# Reading the interface of a minibinder on a Mucilaginibacter protein

The target is a carboxypeptidase-like regulatory domain-containing protein from an unclassified Mucilaginibacter, and its sequence here may cover just one domain. Every structure and outcome below comes from computation, not experiment.

Target sequence: MTVKTTFKLLALIGCGLFIACKAKKRTPSATLLQGHIYYLSGNQMPGPGRTTGKSRGVKREILIYRPTTSKGTSGQMPLFSQINTKLVARTQSNASGYYQVKLPAGKYSVFIKEENGFFAAEADGEEHLNPVVIPAGHPLTKDFTITLHAAF

Starting binder, 64 residues: SRKITNRYEYEKLKANFRRNMRIVRRLARRGELAKARRLERQIKRYLKEMGVDFEEFKRIVAAQ

Predicted complex (target, then binder):
Amino acid sequence: MTVKTTFKLLALIGCGLFIACKAKKRTPSATLLQGHIYYLSGNQMPGPGRTTGKSRGVKREILIYRPTTSKGTSGQMPLFSQINTKLVARTQSNASGYYQVKLPAGKYSVFIKEENGFFAAEADGEEHLNPVVIPAGHPLTKDFTITLHAAF
Amino acid sequence: SRKITNRYEYEKLKANFRRNMRIVRRLARRGELAKARRLERQIKRYLKEMGVDFEEFKRIVAAQ
């Protein structure tokens, strides 16, 4: 009677470990988001003695959050003091302004770090700040322009 | 060309337009009519590139 009981317990333990070792992990697919960060300065409107406003690529930190409305922030457009939604990713542009990052398909809000806060000057019909919609399986090119010190 | 798509930049555009139309009016008052008309045409072209109708924008700004 004792030998049959011991054999059944060992078999159950072995099966449990085998199943756990075969658990598979799934990684969400990611899509390349790339583009340039520009800094725009000067007055863009024609006028006497006025030079054309200038745009250049700049090195900046780029912070990518879940979709964010003003209610999910402190401060006001275009320079927020705090973003209260979930940070999903961060990257940095180079000296020419080029940036890249891989993200799962979905919607995000993109902020550019400035000395005194987080820059976003656009909102969509859902009030999401600097919205980006990442399609499945397609690279997306999206440029951002920092307009803090531009006149239009 | 870049179009205005947010309130922040739109308010900047209104303020800048108001300022530059004062320059156009000053040129006209001084008798510099060709210069006034040329500047006004440049502003009108610029607003079109920004997606803004010149005559409508004049009305909006004048109502303030």

The binder rests mostly on target loops. Its N-terminal loop and the beginning of helix 1 meet the target's A121, M77 and P78, along with the stretch from T147 to F152. The rest of helix 1 joins helix 2 in cradling the target loop from N43 to R50.

Each mutant carries a single change and is compared with the parent, meaning the best design so far.

## The binder's N-terminal loop

The first change is T5→R, at a binder threonine that only grazes the target's E122. The mutant is predicted to associate with the target more readily than the starting design, and it becomes the parent. R5 lies against E122 and forms a salt bridge with it. A long, positive side chain probably suits this acidic neighbor, enough to offset hydrogen bonds lost by the binder's Y8 and E9.

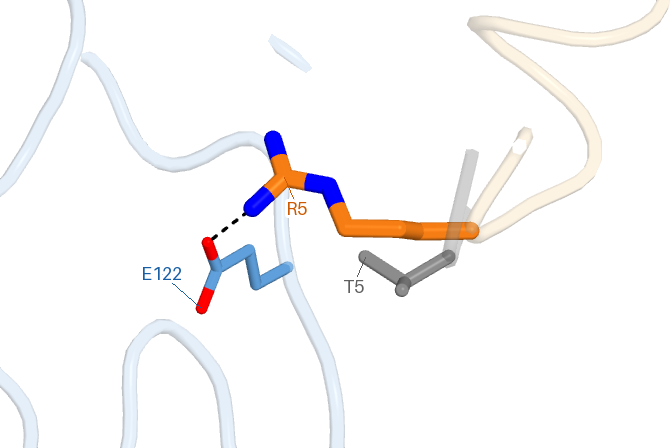
T5→R beside the target's E122, with the old side chain in gray, the new one in orange and target residues in blue. Here and below, any dashes link polar atoms that lie close in one sampled model; a bond that most other predictions lack is treated as absent in the text.

R5→Q replaces that salt-bridging arginine with a neutral, polar residue. With this change, the complex is expected to form less readily, so R5 stays. Glutamine hardly reaches E122, which suggests that arginine's length or charge matters.

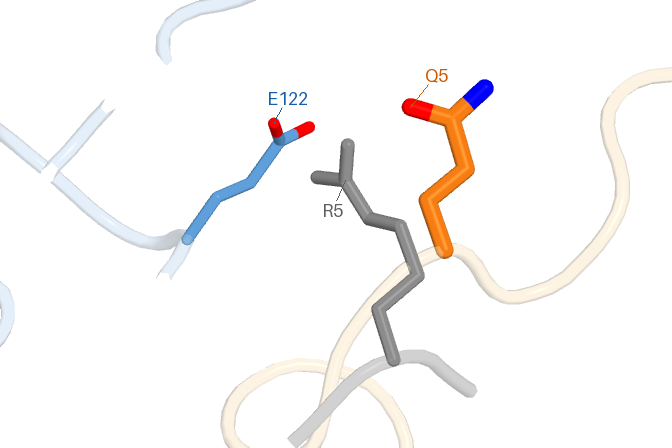
R5→Q beside the target's E122.

## Where the helices meet target residues 43 to 50

Y46→M alters a helix 2 tyrosine that packs against the target's Q44, M45, P46 and F152. Set against the parent, the mutant's predicted binding is far inferior. It has no reliable placement on the target, so its contacts cannot be read. A flexible methionine may be a poor substitute for a broad ring that spans two target segments.

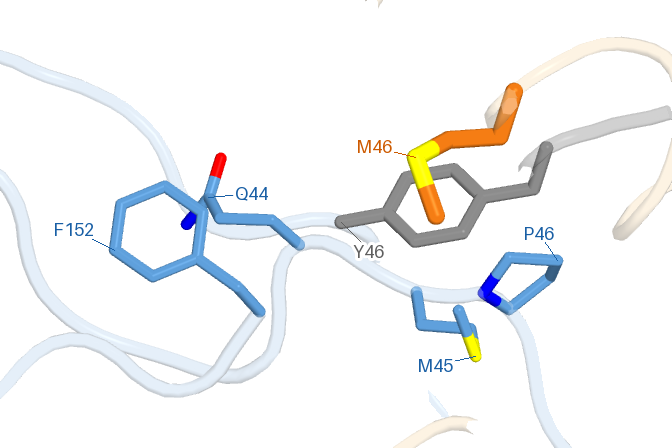
Y46→M with the target's Q44, M45, P46 and F152.

Earlier in helix 2, L39→E changes a leucine resting on the target's P48. This mutant is modelled as associating less readily than the parent. Glutamate still touches P48, so the contacts alone do not explain the drop, though a charged group is plausibly a poorer partner for a nonpolar proline ring.

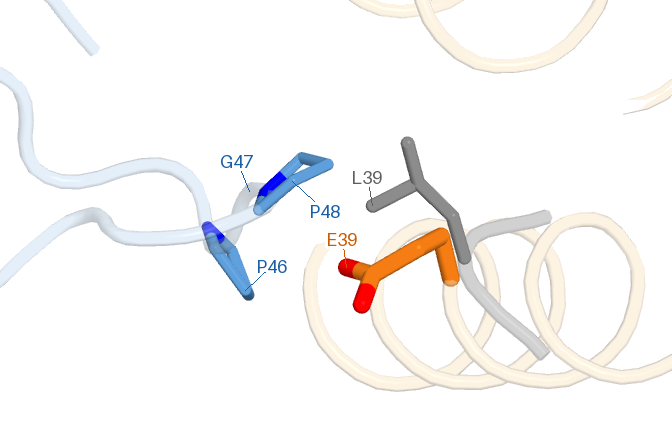
L39→E near the target's P46, G47 and P48.

On helix 1, L13→F enlarges a leucine that lies against the target's F152. If the binder takes this change, the complex is predicted to form more readily, and F13 joins R5 in the parent. The ring keeps the F152 contact and also reaches the target's M45, probably filling the hydrophobic space between them better. The binder's R5 and E9 gain hydrogen bonds to the target's T147, while K12 gives up some contacts.

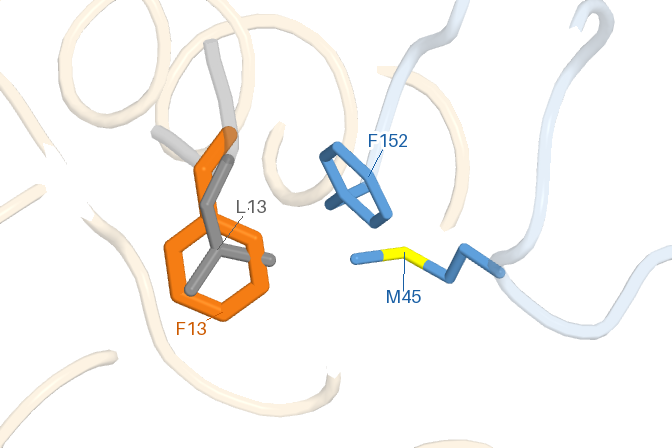
L13→F with the target's M45 and F152.

L47→E puts a charge in place of a helix 2 leucine that just brushes the target's M45. Next to the parent, its computed binding is much poorer, and no dependable bound arrangement emerges. Since the leucine offers so little direct contact, it may matter mainly for holding the binder's helices together.

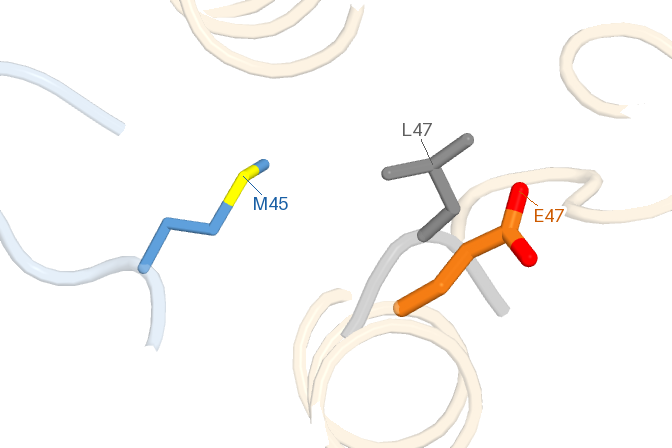
L47→E near the target's M45.

F17→I swaps a helix 1 ring that packs on the target's M45 for a smaller, branched side chain. The mutant is predicted to associate far less readily than the parent. Isoleucine still meets M45, but the binder's R5 and E9 lose their hydrogen bonds to the target's T147. The ring may help set how the whole helix sits, although the contacts leave the size of the loss unexplained.

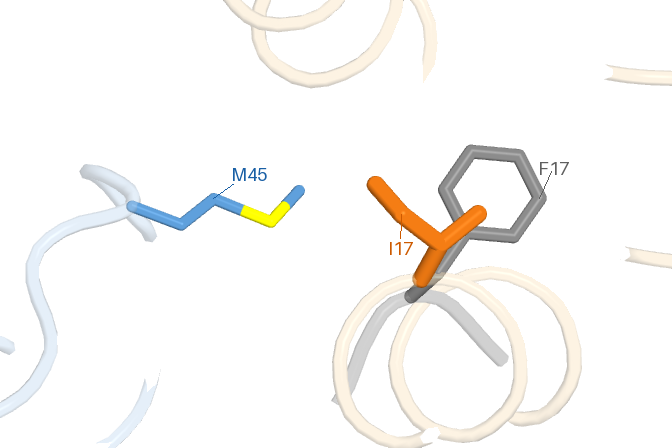
F17→I beside the target's M45.

Y46→R returns to the binder tyrosine lying across the target's Q44, M45, P46 and F152. With arginine there, the complex is expected to form much less readily, and the model cannot place the binder with confidence. Neither a flexible nonpolar chain nor a charged one replaces tyrosine, which points to a need for its flat aromatic shape.

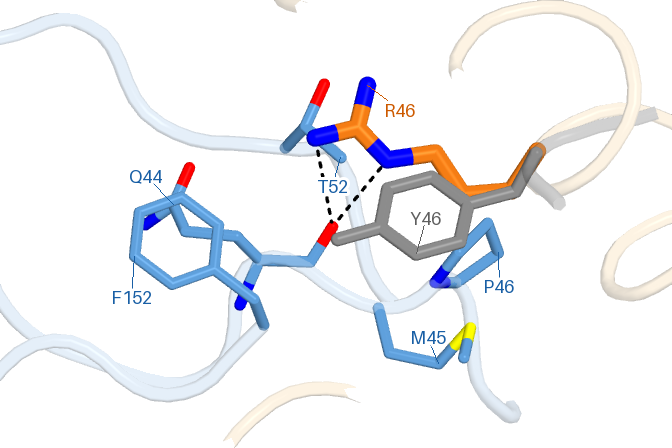
Y46→R with the target's Q44, M45, P46, T52 and F152.

N20→R lengthens a helix 1 asparagine that touches the target's M45 and hydrogen-bonds to its R50. Compared with the parent, predicted binding is superior, so R20 is carried forward with R5 and F13. The arginine gives up the R50 bond but lies along target residues M45 to P48, hydrogen-bonding to the backbone of M45, P46 and P48. This loop, rich in proline and glycine, offers few side chains to pair with, so its backbone carbonyls are likely good partners for a long hydrogen-bond donor. Elsewhere, the binder's R2 now reaches the target's F152.

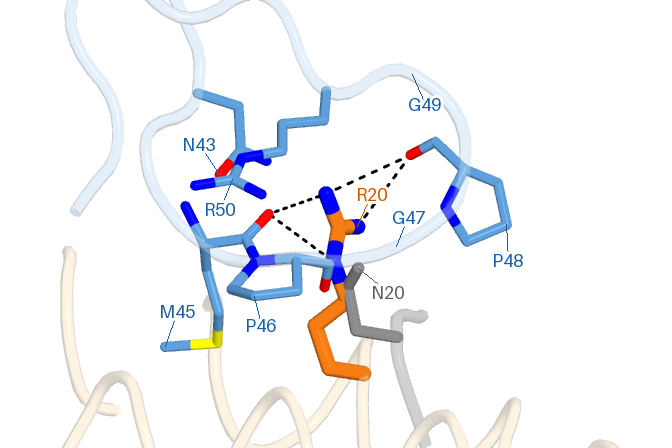
N20→R with the target's N43, M45, P46, G47, P48, G49 and R50.

## Along helix 1

E9→P changes a glutamate near the start of the helix that rests against the target's F152. The mutant is computed to associate far less readily than the parent. Proline touches the target's T147 and F152, but the binder shifts, and its R2 and I4 come away from F152. Proline's rigid backbone may redirect the N-terminal loop, a cost that new contacts from the binder's R5 and R7 evidently do not repay.

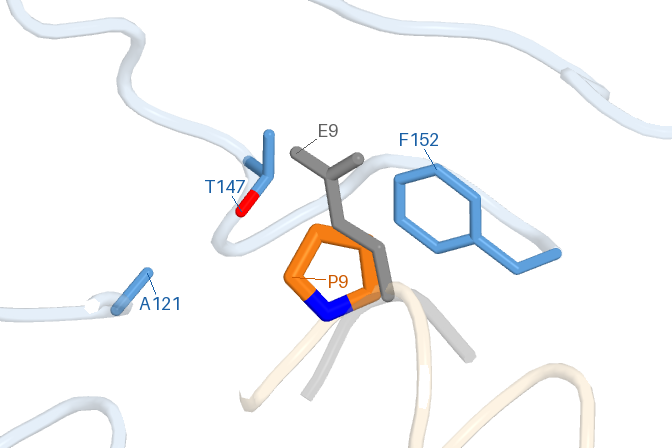
E9→P with the target's A121, T147 and F152.

At the helix's other end, I23→Y replaces an isoleucine sitting on the target's P48. Given this change, the complex is predicted to form much less readily. Tyrosine also sits on P48, while the binder's distant I4 loses touch with the target's F152. The larger ring may nudge the binder out of position, but the contacts give no clear cause.

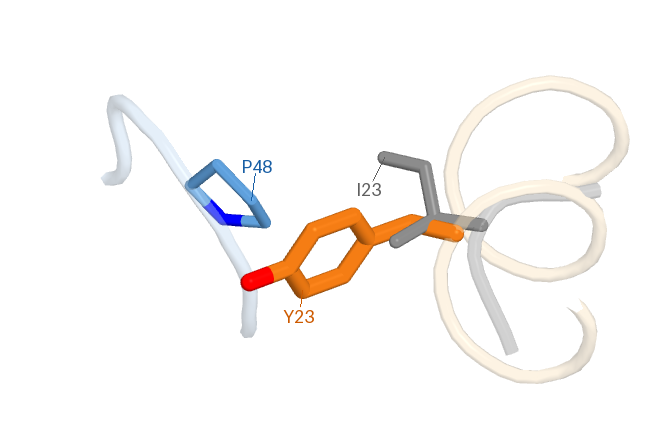
I23→Y beside the target's P48.

K12→I removes a lysine that packs on the target's F152 and hydrogen-bonds to the backbone of T147, L148 and A150. Against the parent, modelled binding is far inferior. Isoleucine lies against the target's A151 and F152, but its side chain cannot donate hydrogen bonds. Added nonpolar contact apparently does not make up for leaving that backbone without its partner.

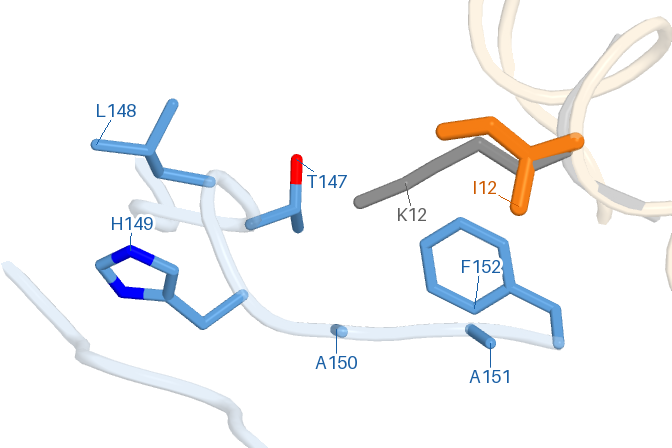
K12→I with target residues T147 to F152.

## The junction of the N-terminal loop and helix 1

R5→Y revisits the binder's loop arginine, which in the current parent hydrogen-bonds to the target's T145. The mutant is expected to associate less readily, and the tyrosine makes no lasting contact with the target. Arginine has now outperformed threonine, glutamine and tyrosine here, perhaps because a flexible, positive chain can reach either E122 or nearby threonines.

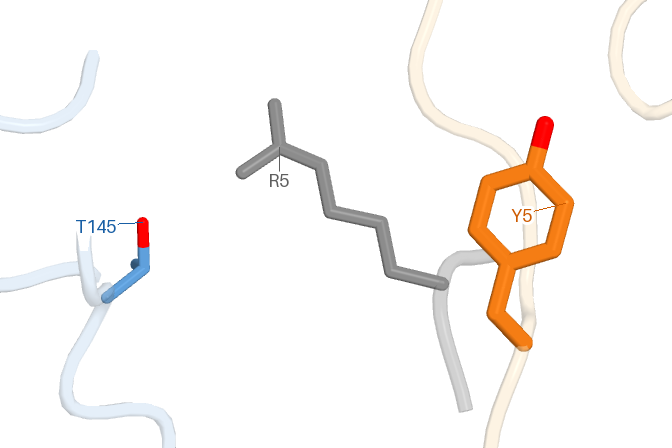
R5→Y near the target's T145.

E9→D keeps the charge but shortens the binder glutamate that packs on the target's F152. With this change, the complex is predicted to form less readily. Aspartate keeps that contact and adds a hydrogen bond to the target's T147. However, the binder's R2 and K12 leave F152, and K12 loses its bond to the L148 backbone. As with proline, a local gain seems to come at the neighbors' expense.

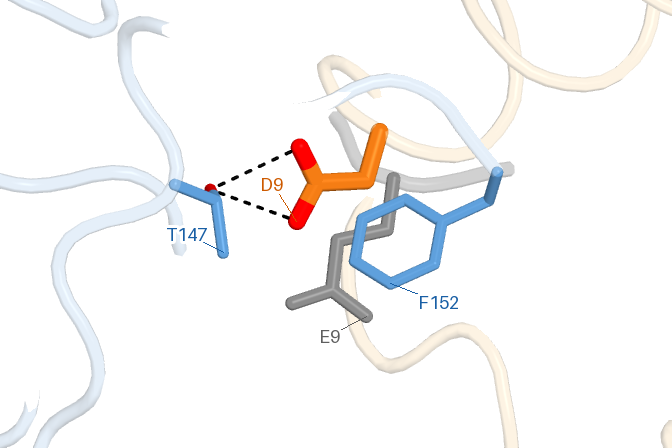
E9→D with the target's T147 and F152.

N6→T alters a loop asparagine that lies against the target's A121 and E122. Set beside the parent, its computed binding is much weaker. Threonine keeps only the E122 contact, and the binder's K12 again loses its bond to the target's L148. Asparagine's shape may help seat the start of the helix, though these small differences do not fully account for so large a drop.

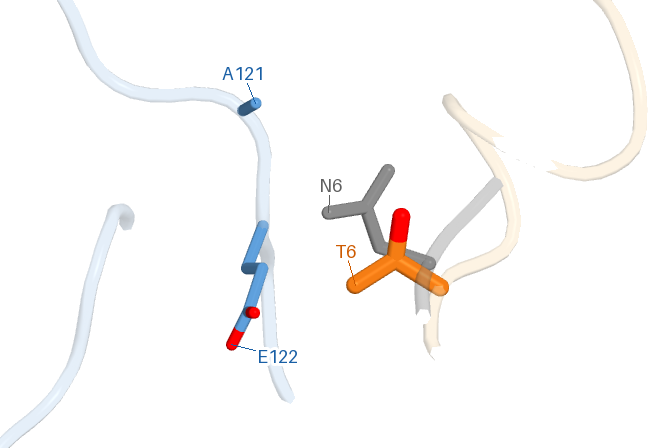
N6→T with the target's A121 and E122.

Y8→H shrinks a helix 1 tyrosine that packs against the target's P78, A121 and T147. The mutant is predicted to associate far less readily than the parent, and it finds no convincing position on the target. A smaller, more polar ring probably cannot bridge these separate loops as tyrosine does.

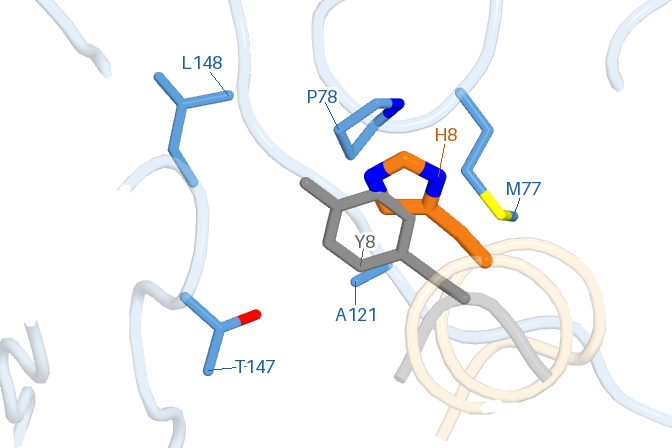
Y8→H, laid onto the parent's pose, with the target's M77, P78, A121, T147 and L148.

## What the target asks of a binder

The best design combines T5→R, L13→F and N20→R. Its predicted binding is far better than that of the starting design, and its interface is modelled with confidence.

Final binder: SRKIRNRYEYEKFKANFRRRMRIVRRLARRGELAKARRLERQIKRYLKEMGVDFEEFKRIVAAQ

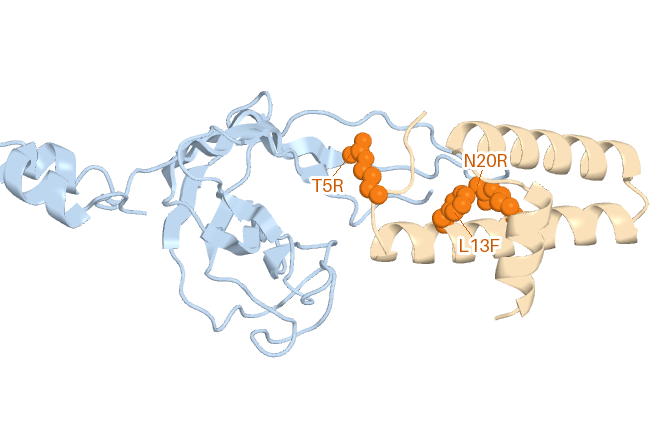
The whole final complex, with the target in pale blue, the binder in pale orange and the side chains that differ from the start as orange spheres.

The predictions favor aromatic cover for the target's M45 and F152, supplied by the binder's F13, F17 and Y46, and a tyrosine at binder position 8 against the target's P78, A121 and T147. They also favor long, positive hydrogen-bond donors: K12 for the target backbone between T147 and A150, R20 for the backbone between M45 and P48, and R5 near the target's E122 and T145.

Around these anchors, the predictions prefer aliphatic residues at binder positions 23, 39 and 47, with asparagine at 6 and glutamate at 9. They argue against trading the aromatic anchors for smaller or flexible side chains, stripping position 12 of its donor group, and placing glutamate at 39 or 47. Tyrosine at 23, threonine at 6, and proline or aspartate at 9 are also disfavored, even though each still touches the target.